# Substitutions in a nanobody designed against RelE

The target is the addiction module toxin RelE from Bacillaceae, or possibly one domain of it: MNMGNEFWHEEIINFDLTIIAAQIQDFDVFYDSFTDSINKAKQKPFRPGWDLRYDLKEWFEYKFFSMKDPSLKDKPDMRFVYYYDRDYKNIYILAVGWRNAKETRSSDEQQSIFYIASERLKNYNPGCWRKIR

The starting nanobody, numbered sequentially along the chain, is: EVQLVESGGGLVQPGGSLRLSCAASGFKSRVYISSWVRQAPGKGLEWVSYIFDPVDFTNYADSVKGRFTISRDNSKNTLYLQMNSLRAEDTASYYCARLVSGGNGGYVWGQGTLVTVSS

Here is the predicted structure of the unmutated complex.
Amino acid sequence: MNMGNEFWHEEIINFDLTIIAAQIQDFDVFYDSFTDSINKAKQKPFRPGWDLRYDLKEWFEYKFFSMKDPSLKDKPDMRFVYYYDRDYKNIYILAVGWRNAKETRSSDEQQSIFYIASERLKNYNPGCWRKIR
Amino acid sequence: EVQLVESGGGLVQPGGSLRLSCAASGFKSRVYISSWVRQAPGKGLEWVSYIFDPVDFTNYADSVKGRFTISRDNSKNTLYLQMNSLRAEDTASYYCARLVSGGNGGYVWGQGTLVTVSS
């Protein structure tokens, strides 16, 4: 099977992961869940209802948990925004964070992960992608 | 108790090389961002480089790209900064730092090691 490349927007490491690490109790658990979810997205990239609209048209959200062993009534609290290039089988991770801004513990106004992703597309620079694997 | 200890600083002539080390102890996390930050005499902090463990993703400030290389040896729990083609403006105290999870967005800092680049 031809496995494509995985790219992250540079601001994921510079900003998103820094914010998450600062607020979350167990970053290792989050990171394992995040990377496992990216692998699942590579295996089934086009999930009905997870396609995004407006400024993020043609991008998808992936819904995942930041904690180990969530209860059955919990909803996924985390999202990453991604694009899957079917021709080259590459995945591009644009942003990762909490489902909405009110779930963050930022001291100032925190924008939703979708707003952050939208702003990264508006300021698109092809050099923003970092090859992870 | 977590600790970062830098070493390898010293006096070097322009064009010379040094390798800085940062020994880490007491950290429990597997996933972290390790950084080098420098402070020139009388100036503020300037970020130099980071490495994202475990994937070895690295990034550098423009002022050091092509001259400095960050690396790590996880068997020794040690972060390195290889500095080549040193210039007078690289004179600074060099600190390693590691982002630690747990509520306050805290970096753990070492005490620094002085690099002096002078004729």

All structures and binding outcomes here come from computed predictions, not measurements.

## Step 1: p.Asn104Gly

The p.Asn104Gly variant's engagement with the target likely remains steady. Asn104, in the binder's CDR3, only grazes the target's Ala22, and glycine makes no lasting contact. The amide seems to contribute little, and the parent sequence stays.

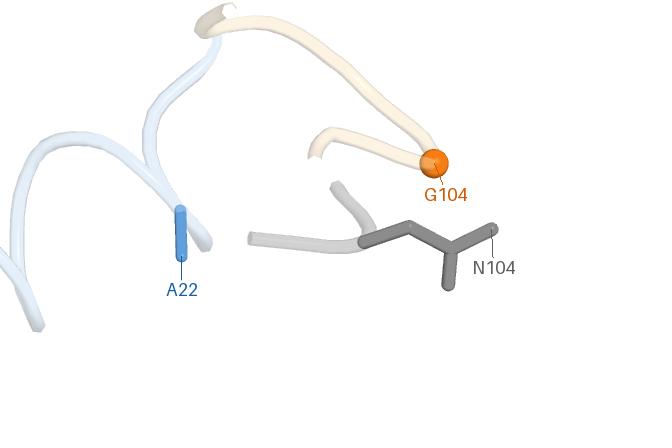
p.Asn104Gly beside target Ala22, with the old side chain in gray, the new in orange and target residues in blue. Dashes in these pictures mark polar contacts in a single prediction; some don't hold up in repeat predictions, and the text doesn't count them.

## Step 2: p.Leu99Tyr

p.Leu99Tyr leaves the nanobody a weaker predicted binder. Leu99 in CDR3 rests against Thr18 and Ala21 on a target helix, while the tyrosine variant cannot be placed reliably. A long, rigid ring may not fit where leucine lies close to these small residues. Leucine stays.

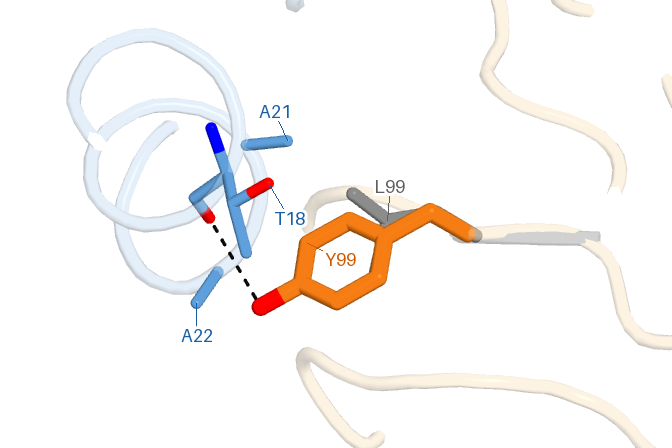
p.Leu99Tyr with target Thr18, Ala21 and Ala22.

## Step 3: p.Ser101Pro

The binder takes on p.Ser101Pro, and the expected result is impaired binding. Ser101 in CDR3 sits against the target's Phe27; with proline, the position of the binder becomes uncertain. Proline removes a hydroxyl and restricts the backbone, and either could unsettle the loop. It is dropped.

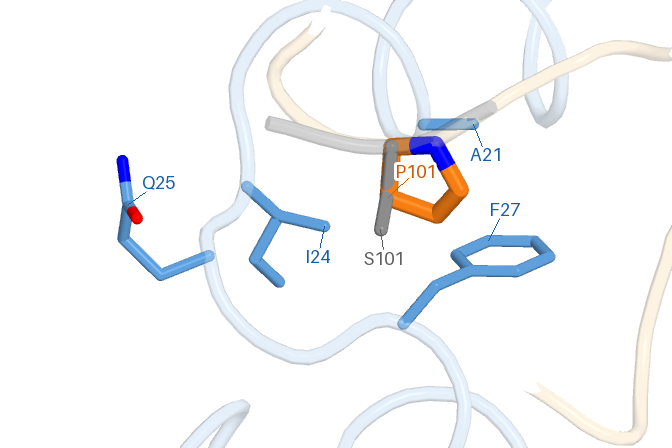
p.Ser101Pro with target Ala21, Ile24, Gln25 and Phe27.

## Step 4: p.Ser101Val

Between p.Ser101Val and the parent sequence, the predicted advantage goes to the parent. Valine might seem a natural neighbor for the target's Phe27, but it yields no dependable binding arrangement. Like proline, it is bulkier than serine and lacks the hydroxyl, so size or polarity may matter here.

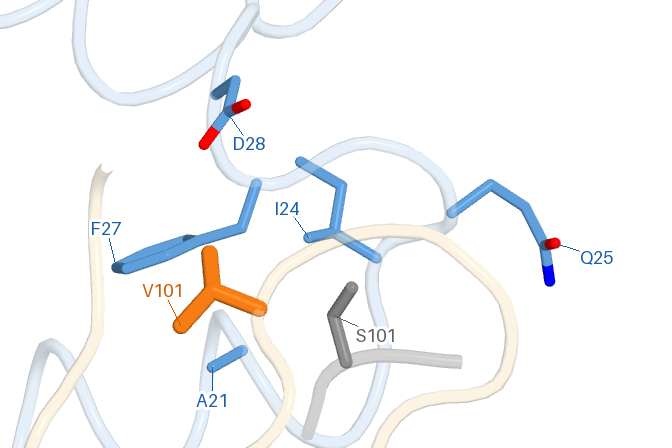
p.Ser101Val, laid onto the earlier design's pose, with target Ala21, Ile24, Gln25, Phe27 and Asp28.

## Step 5: p.Phe52Met

With p.Phe52Met, engagement with the target likely holds level. Phe52 in CDR2 meets a hydrophobic patch formed by the target's Trp8, Ile13, Leu17 and Tyr31. Methionine keeps these contacts except for Trp8, suggesting that a flexible nonpolar chain can stand in for the ring. With no gain, phenylalanine remains.

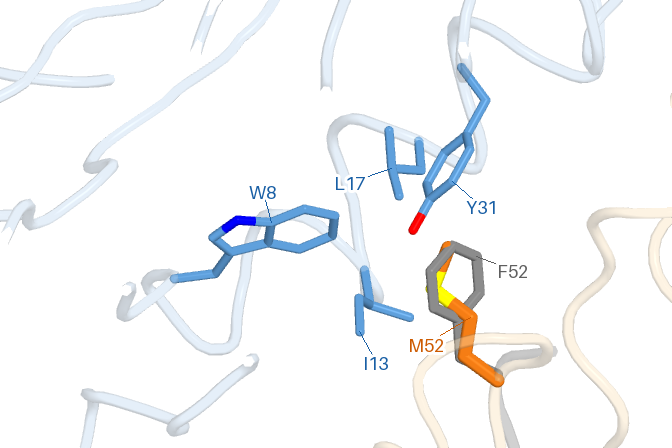
p.Phe52Met with target Trp8, Ile13, Leu17 and Tyr31.

## Step 6: p.Arg30His

p.Arg30His makes for a weaker binder in the prediction. Arg30 in CDR1 forms salt bridges with the target's Asp28 and Asp32, along with a backbone hydrogen bond to Asp28. The histidine variant has no trustworthy placement. Shorter and mostly uncharged at neutral pH, histidine probably cannot serve this acidic patch, and arginine is kept.

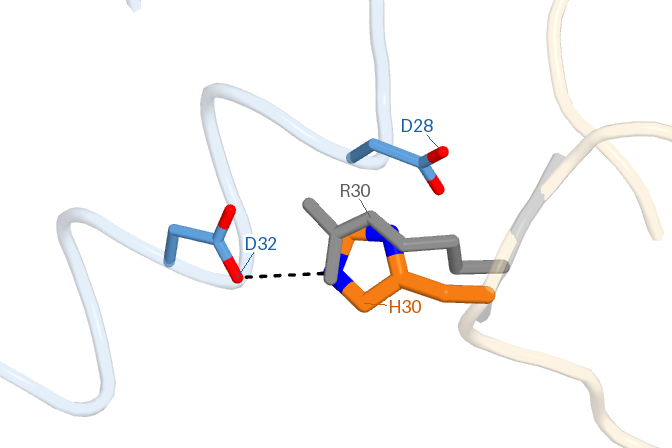
p.Arg30His with target Asp28 and Asp32.

## Step 7: p.Ser101Phe

The change is p.Ser101Phe, and the computed effect on binding is impairment. An aromatic ring could in principle stack with the target's Phe27, which serine touches, but the modelled complex is too uncertain to show any such pairing. The result fits a preference for something small and polar, and serine stays.

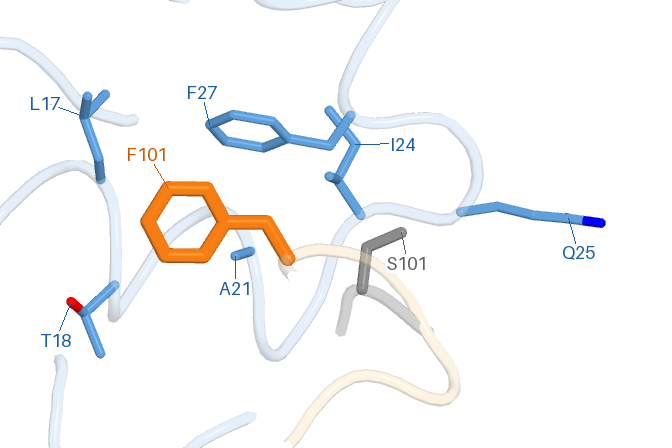
p.Ser101Phe with target Leu17, Thr18, Ala21, Ile24, Gln25 and Phe27.

## Step 8: p.Phe57Ile

Set against the parent sequence, p.Phe57Ile has the advantage in predicted binding. Phe57 in CDR2 contacts the target's helical Ile13 and Arg130 on a strand. Isoleucine keeps both and also reaches Ile132, and this added nonpolar contact may explain the gain. The variant becomes the parent sequence.

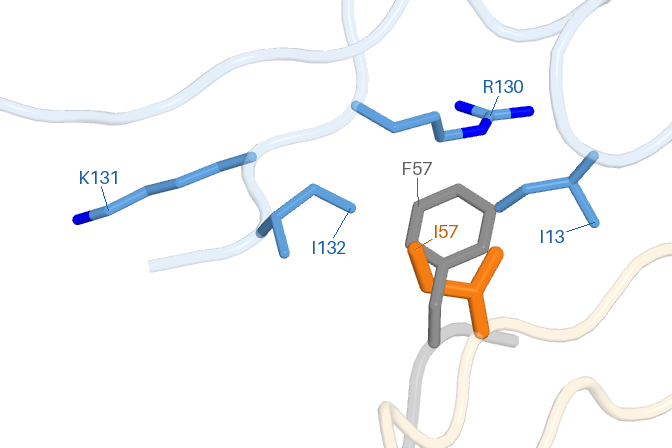
p.Phe57Ile with target Ile13, Arg130, Lys131 and Ile132.

## Step 9: p.Ser101Pro

On the new parent, p.Ser101Pro likely weakens engagement with the target. The binder's Ser101 now lies against target Ile24 and Phe27 and hydrogen-bonds to the backbone of Phe27. Proline retains only the nonpolar contact with Phe27. Having neither a hydroxyl nor a backbone NH, it cannot donate a hydrogen bond, a plausible reason for the decline. Serine is retained.

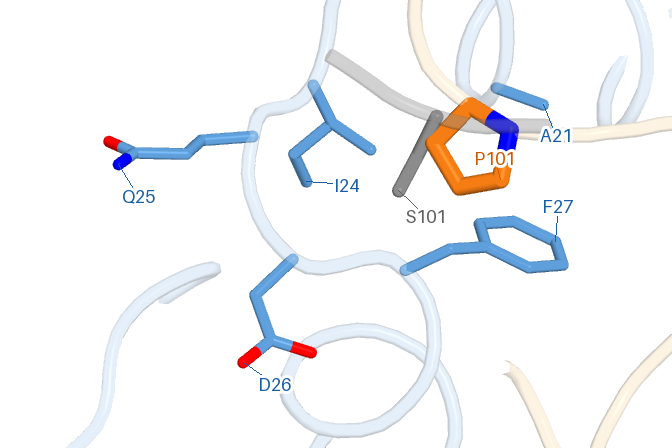
p.Ser101Pro with target Ala21, Ile24, Gln25, Asp26 and Phe27.

## Step 10: p.Asn104Gly

p.Asn104Gly leaves the nanobody about as good a binder, by prediction. Its Asn104 has no persistent partner in this parent, and glycine merely brushes the target's Ala22. The position appears peripheral, and the substitution is not adopted.

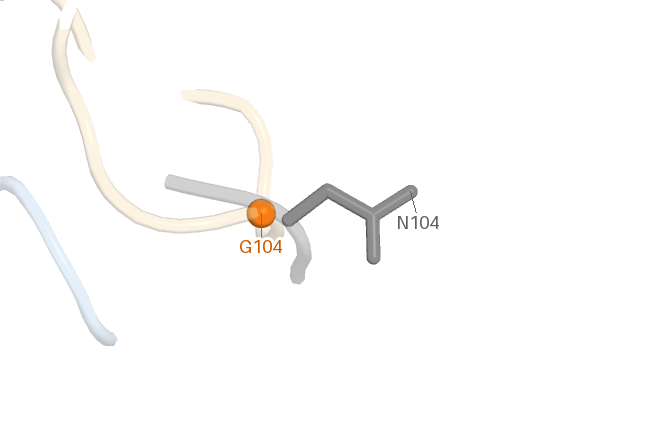
p.Asn104Gly, with no target residue near enough to draw.

## Step 11: p.Ile33Tyr

The binder receives p.Ile33Tyr, and enhanced binding is predicted to follow. Ile33 in CDR1 only skims the target's Ile13 and Thr18. Tyrosine presses against both, adds Leu17, and hydrogen-bonds to the backbone of Ile13. It seems to fill underused space with a ring while anchoring its polar tip.

Elsewhere, binder Arg30 regains a salt bridge with target Asp28, and binder Phe52 loses touch with target Trp8. Tyr33 joins the parent sequence.

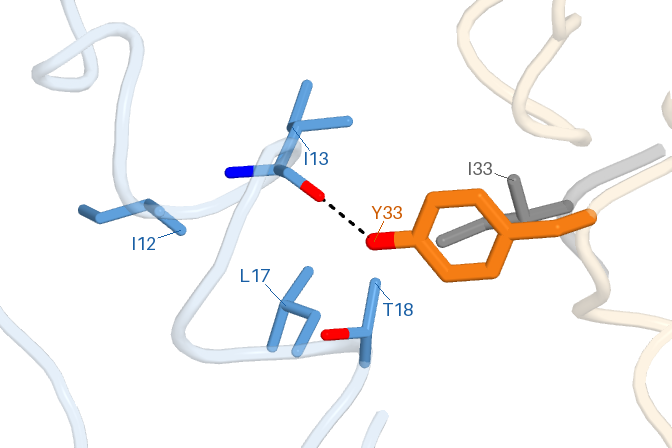
p.Ile33Tyr with target Ile12, Ile13, Leu17 and Thr18.

## Step 12: p.Tyr50Lys

Comparing p.Tyr50Lys with the parent sequence, the prediction favors the parent. Tyr50 in CDR2 leans on the target's Ile13 and hydrogen-bonds to Asn14, whereas lysine manages only a faint touch of Asn14. A flexible, charged chain apparently replaces neither the ring's surface nor its well-placed hydroxyl, so tyrosine stays.

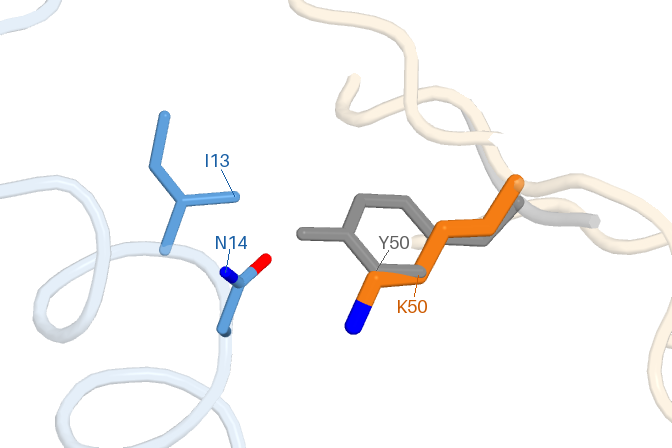
p.Tyr50Lys with target Ile13 and Asn14.

## Step 13: p.Ile57Tyr

The p.Ile57Tyr variant likely engages the target more strongly. In this parent, the binder's Ile57 touches target Ile13 and Ile132. Tyrosine keeps Ile13 and trades Ile132 for Arg130, while the binder's Val55 takes up the contact with Ile132.

Together they may cover the strand better. The starting phenylalanine had similar contacts in a different background, however, so these do not fully explain the gain. Tyr57 is carried forward.

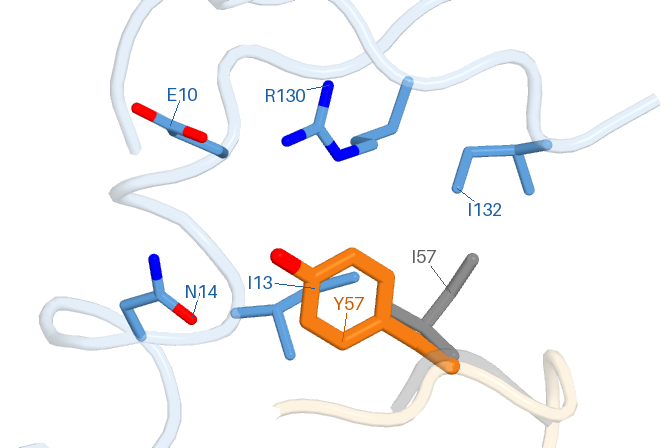
p.Ile57Tyr with target Glu10, Ile13, Asn14, Arg130 and Ile132.

## Step 14: p.Asn104Gly

In this background, p.Asn104Gly gives an equally good predicted binder. Neither asparagine nor glycine holds a contact with the target. The binder's Leu99 picks up target Ala22, but without a clear benefit, and the parent sequence is unchanged.

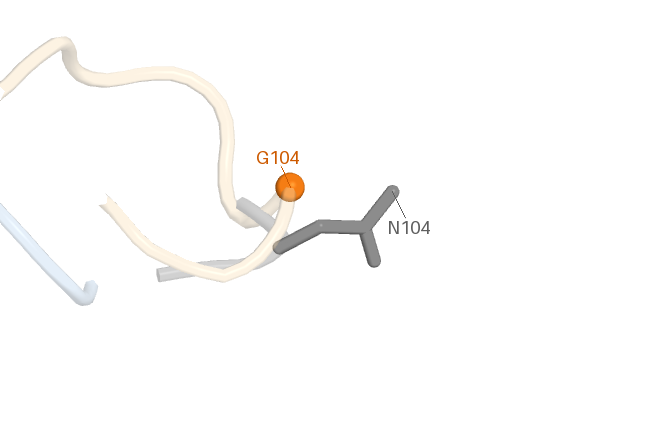
p.Asn104Gly, with no target residue within drawing range.

## Step 15: p.Val55Ile and p.Ser101Pro

The binder is changed by p.Val55Ile and p.Ser101Pro together, and a large impairment of binding is predicted. In CDR2, Ile55 keeps valine's contact with target Ile132 and adds Ile13. In CDR3, proline still touches target Phe27 but gives up serine's hydrogen bonds to the backbones of Gln25 and Phe27, as well as its contact with Asp26. Binder Leu99 also loses target Ala21.

Proline is the likelier cause, given its earlier results, though Ile55 is not tested alone. Neither is kept.

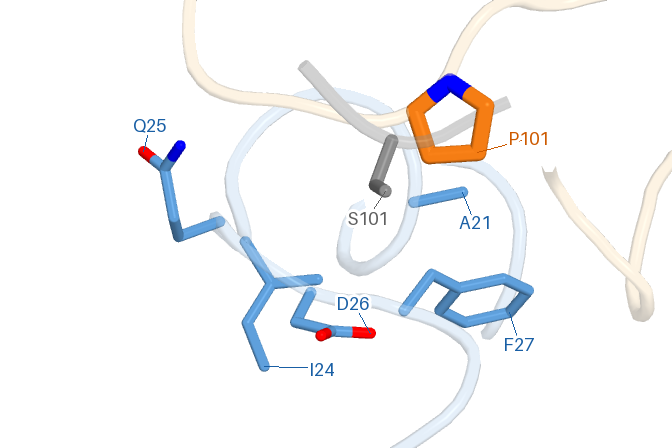
p.Ser101Pro with target Ala21, Ile24, Gln25, Asp26 and Phe27.

## Step 16: p.Asn59Trp and p.Gly103Met

With p.Asn59Trp and p.Gly103Met set against the parent sequence, the predicted advantage goes to the variant. In CDR2, tryptophan replaces Asn59's hydrogen bond to target Asn14 with a glancing contact. In CDR3, Gly103 lightly touches target Ala22 and Ile24, while methionine finds no stable partner.

These contacts do not explain the improvement. It may be indirect, since the binder's Val55, Tyr57 and Leu99 gain contacts with target Trp8, Asn14 and Ala22, respectively. Neither substitution can be credited alone, and both enter the parent sequence.

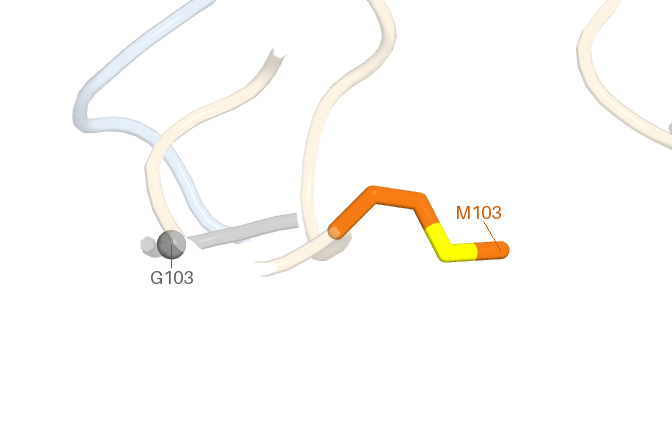
p.Gly103Met, with the old binder laid onto the new pose and no target residue close enough to draw.

## Step 17: p.Ser101Arg

Engagement with the target likely fades in the p.Ser101Arg variant. The binder's Ser101 nestles against target Ile24, Asp26 and Phe27, hydrogen-bonding to the backbones of Gln25 and Phe27. Arginine touches Ile24 and Gln25 and bonds to their backbones, but loses Asp26 and Phe27. Donating hydrogen bonds is apparently not enough without serine's compact fit, so serine stays.

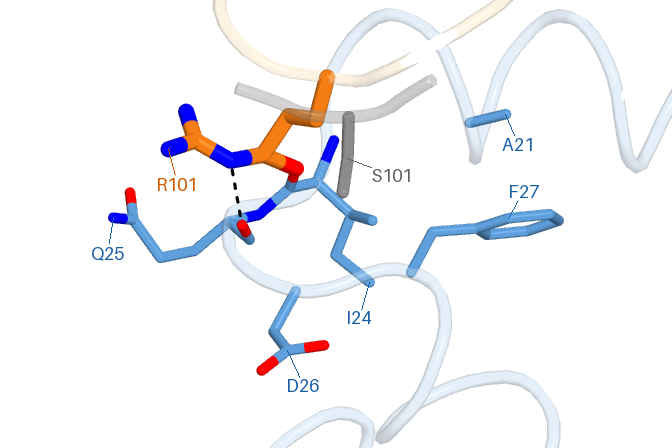
p.Ser101Arg with target Ala21, Ile24, Gln25, Asp26 and Phe27.

## Step 18: p.Gly106Leu

p.Gly106Leu leaves the nanobody a much weaker predicted binder. Gly106 in CDR3 just grazes the target's Ala22, and leucine makes no lasting contact. Binder Leu99 loses target Ala22, and binder Val55 loses target Trp8. Glycine may permit a loop shape or close approach that leucine disrupts, shifting the wider interface. The substitution is dropped.

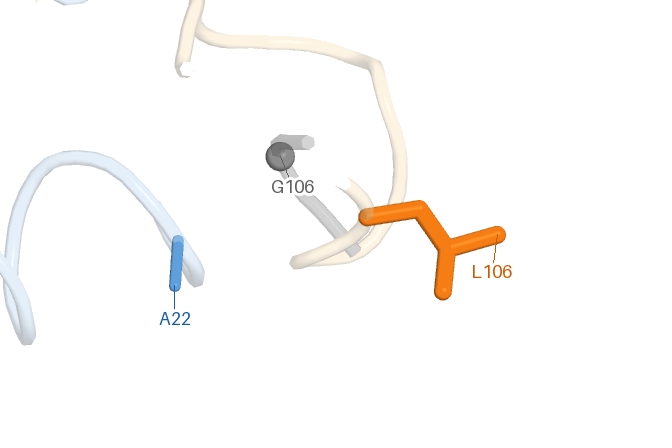
p.Gly106Leu beside target Ala22.

## The resulting design

The best design is the one from step 16, carrying p.Ile33Tyr, p.Phe57Tyr, p.Asn59Trp and p.Gly103Met relative to the start. It is predicted to bind far better than the starting nanobody, with a confidently modelled interface.

Its sequence is: EVQLVESGGGLVQPGGSLRLSCAASGFKSRVYYSSWVRQAPGKGLEWVSYIFDPVDYTWYADSVKGRFTISRDNSKNTLYLQMNSLRAEDTASYYCARLVSGMNGGYVWGQGTLVTVSS

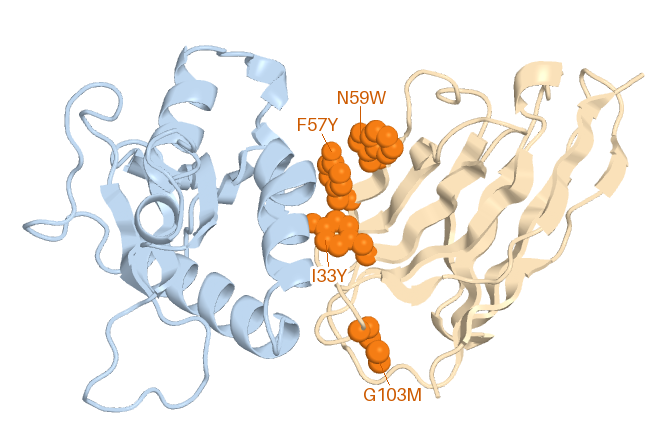
The final complex, with the target in pale blue, the binder in pale orange and side chains that differ from the start as orange spheres.

## What this target wants from a binder

The predictions favor broad nonpolar coverage of the target's helices. Binder Tyr33 covers target Ile13, Leu17 and Thr18 and hydrogen-bonds to the Ile13 backbone. Binder Val31, Phe52 and Pro54 gather around target Tyr31, with methionine also tolerated at 52. Binder Leu99 suits the small target residues Thr18, Ala21 and Ala22. Along the target's strands, binder Val55 meets Trp8 and Ile132, while Tyr57 reaches Arg130.

They also favor well-placed polar groups. Binder Tyr50 and Tyr57 hydrogen-bond to target Asn14, and binder Arg30 brings a long, positive side chain to target Asp28 and Asp32. Position 101 appears to need a small donor for the target backbone at Gln25 and Phe27, and serine outperforms every replacement tried.

Binder position 104 accepts asparagine or glycine, and Trp59 and Met103 are supported only as a pair. The predictions argue against histidine at 30, lysine at 50, tyrosine at 99, and proline or other larger residues at 101. They also favor keeping glycine over leucine at 106, even though that position hardly meets the target.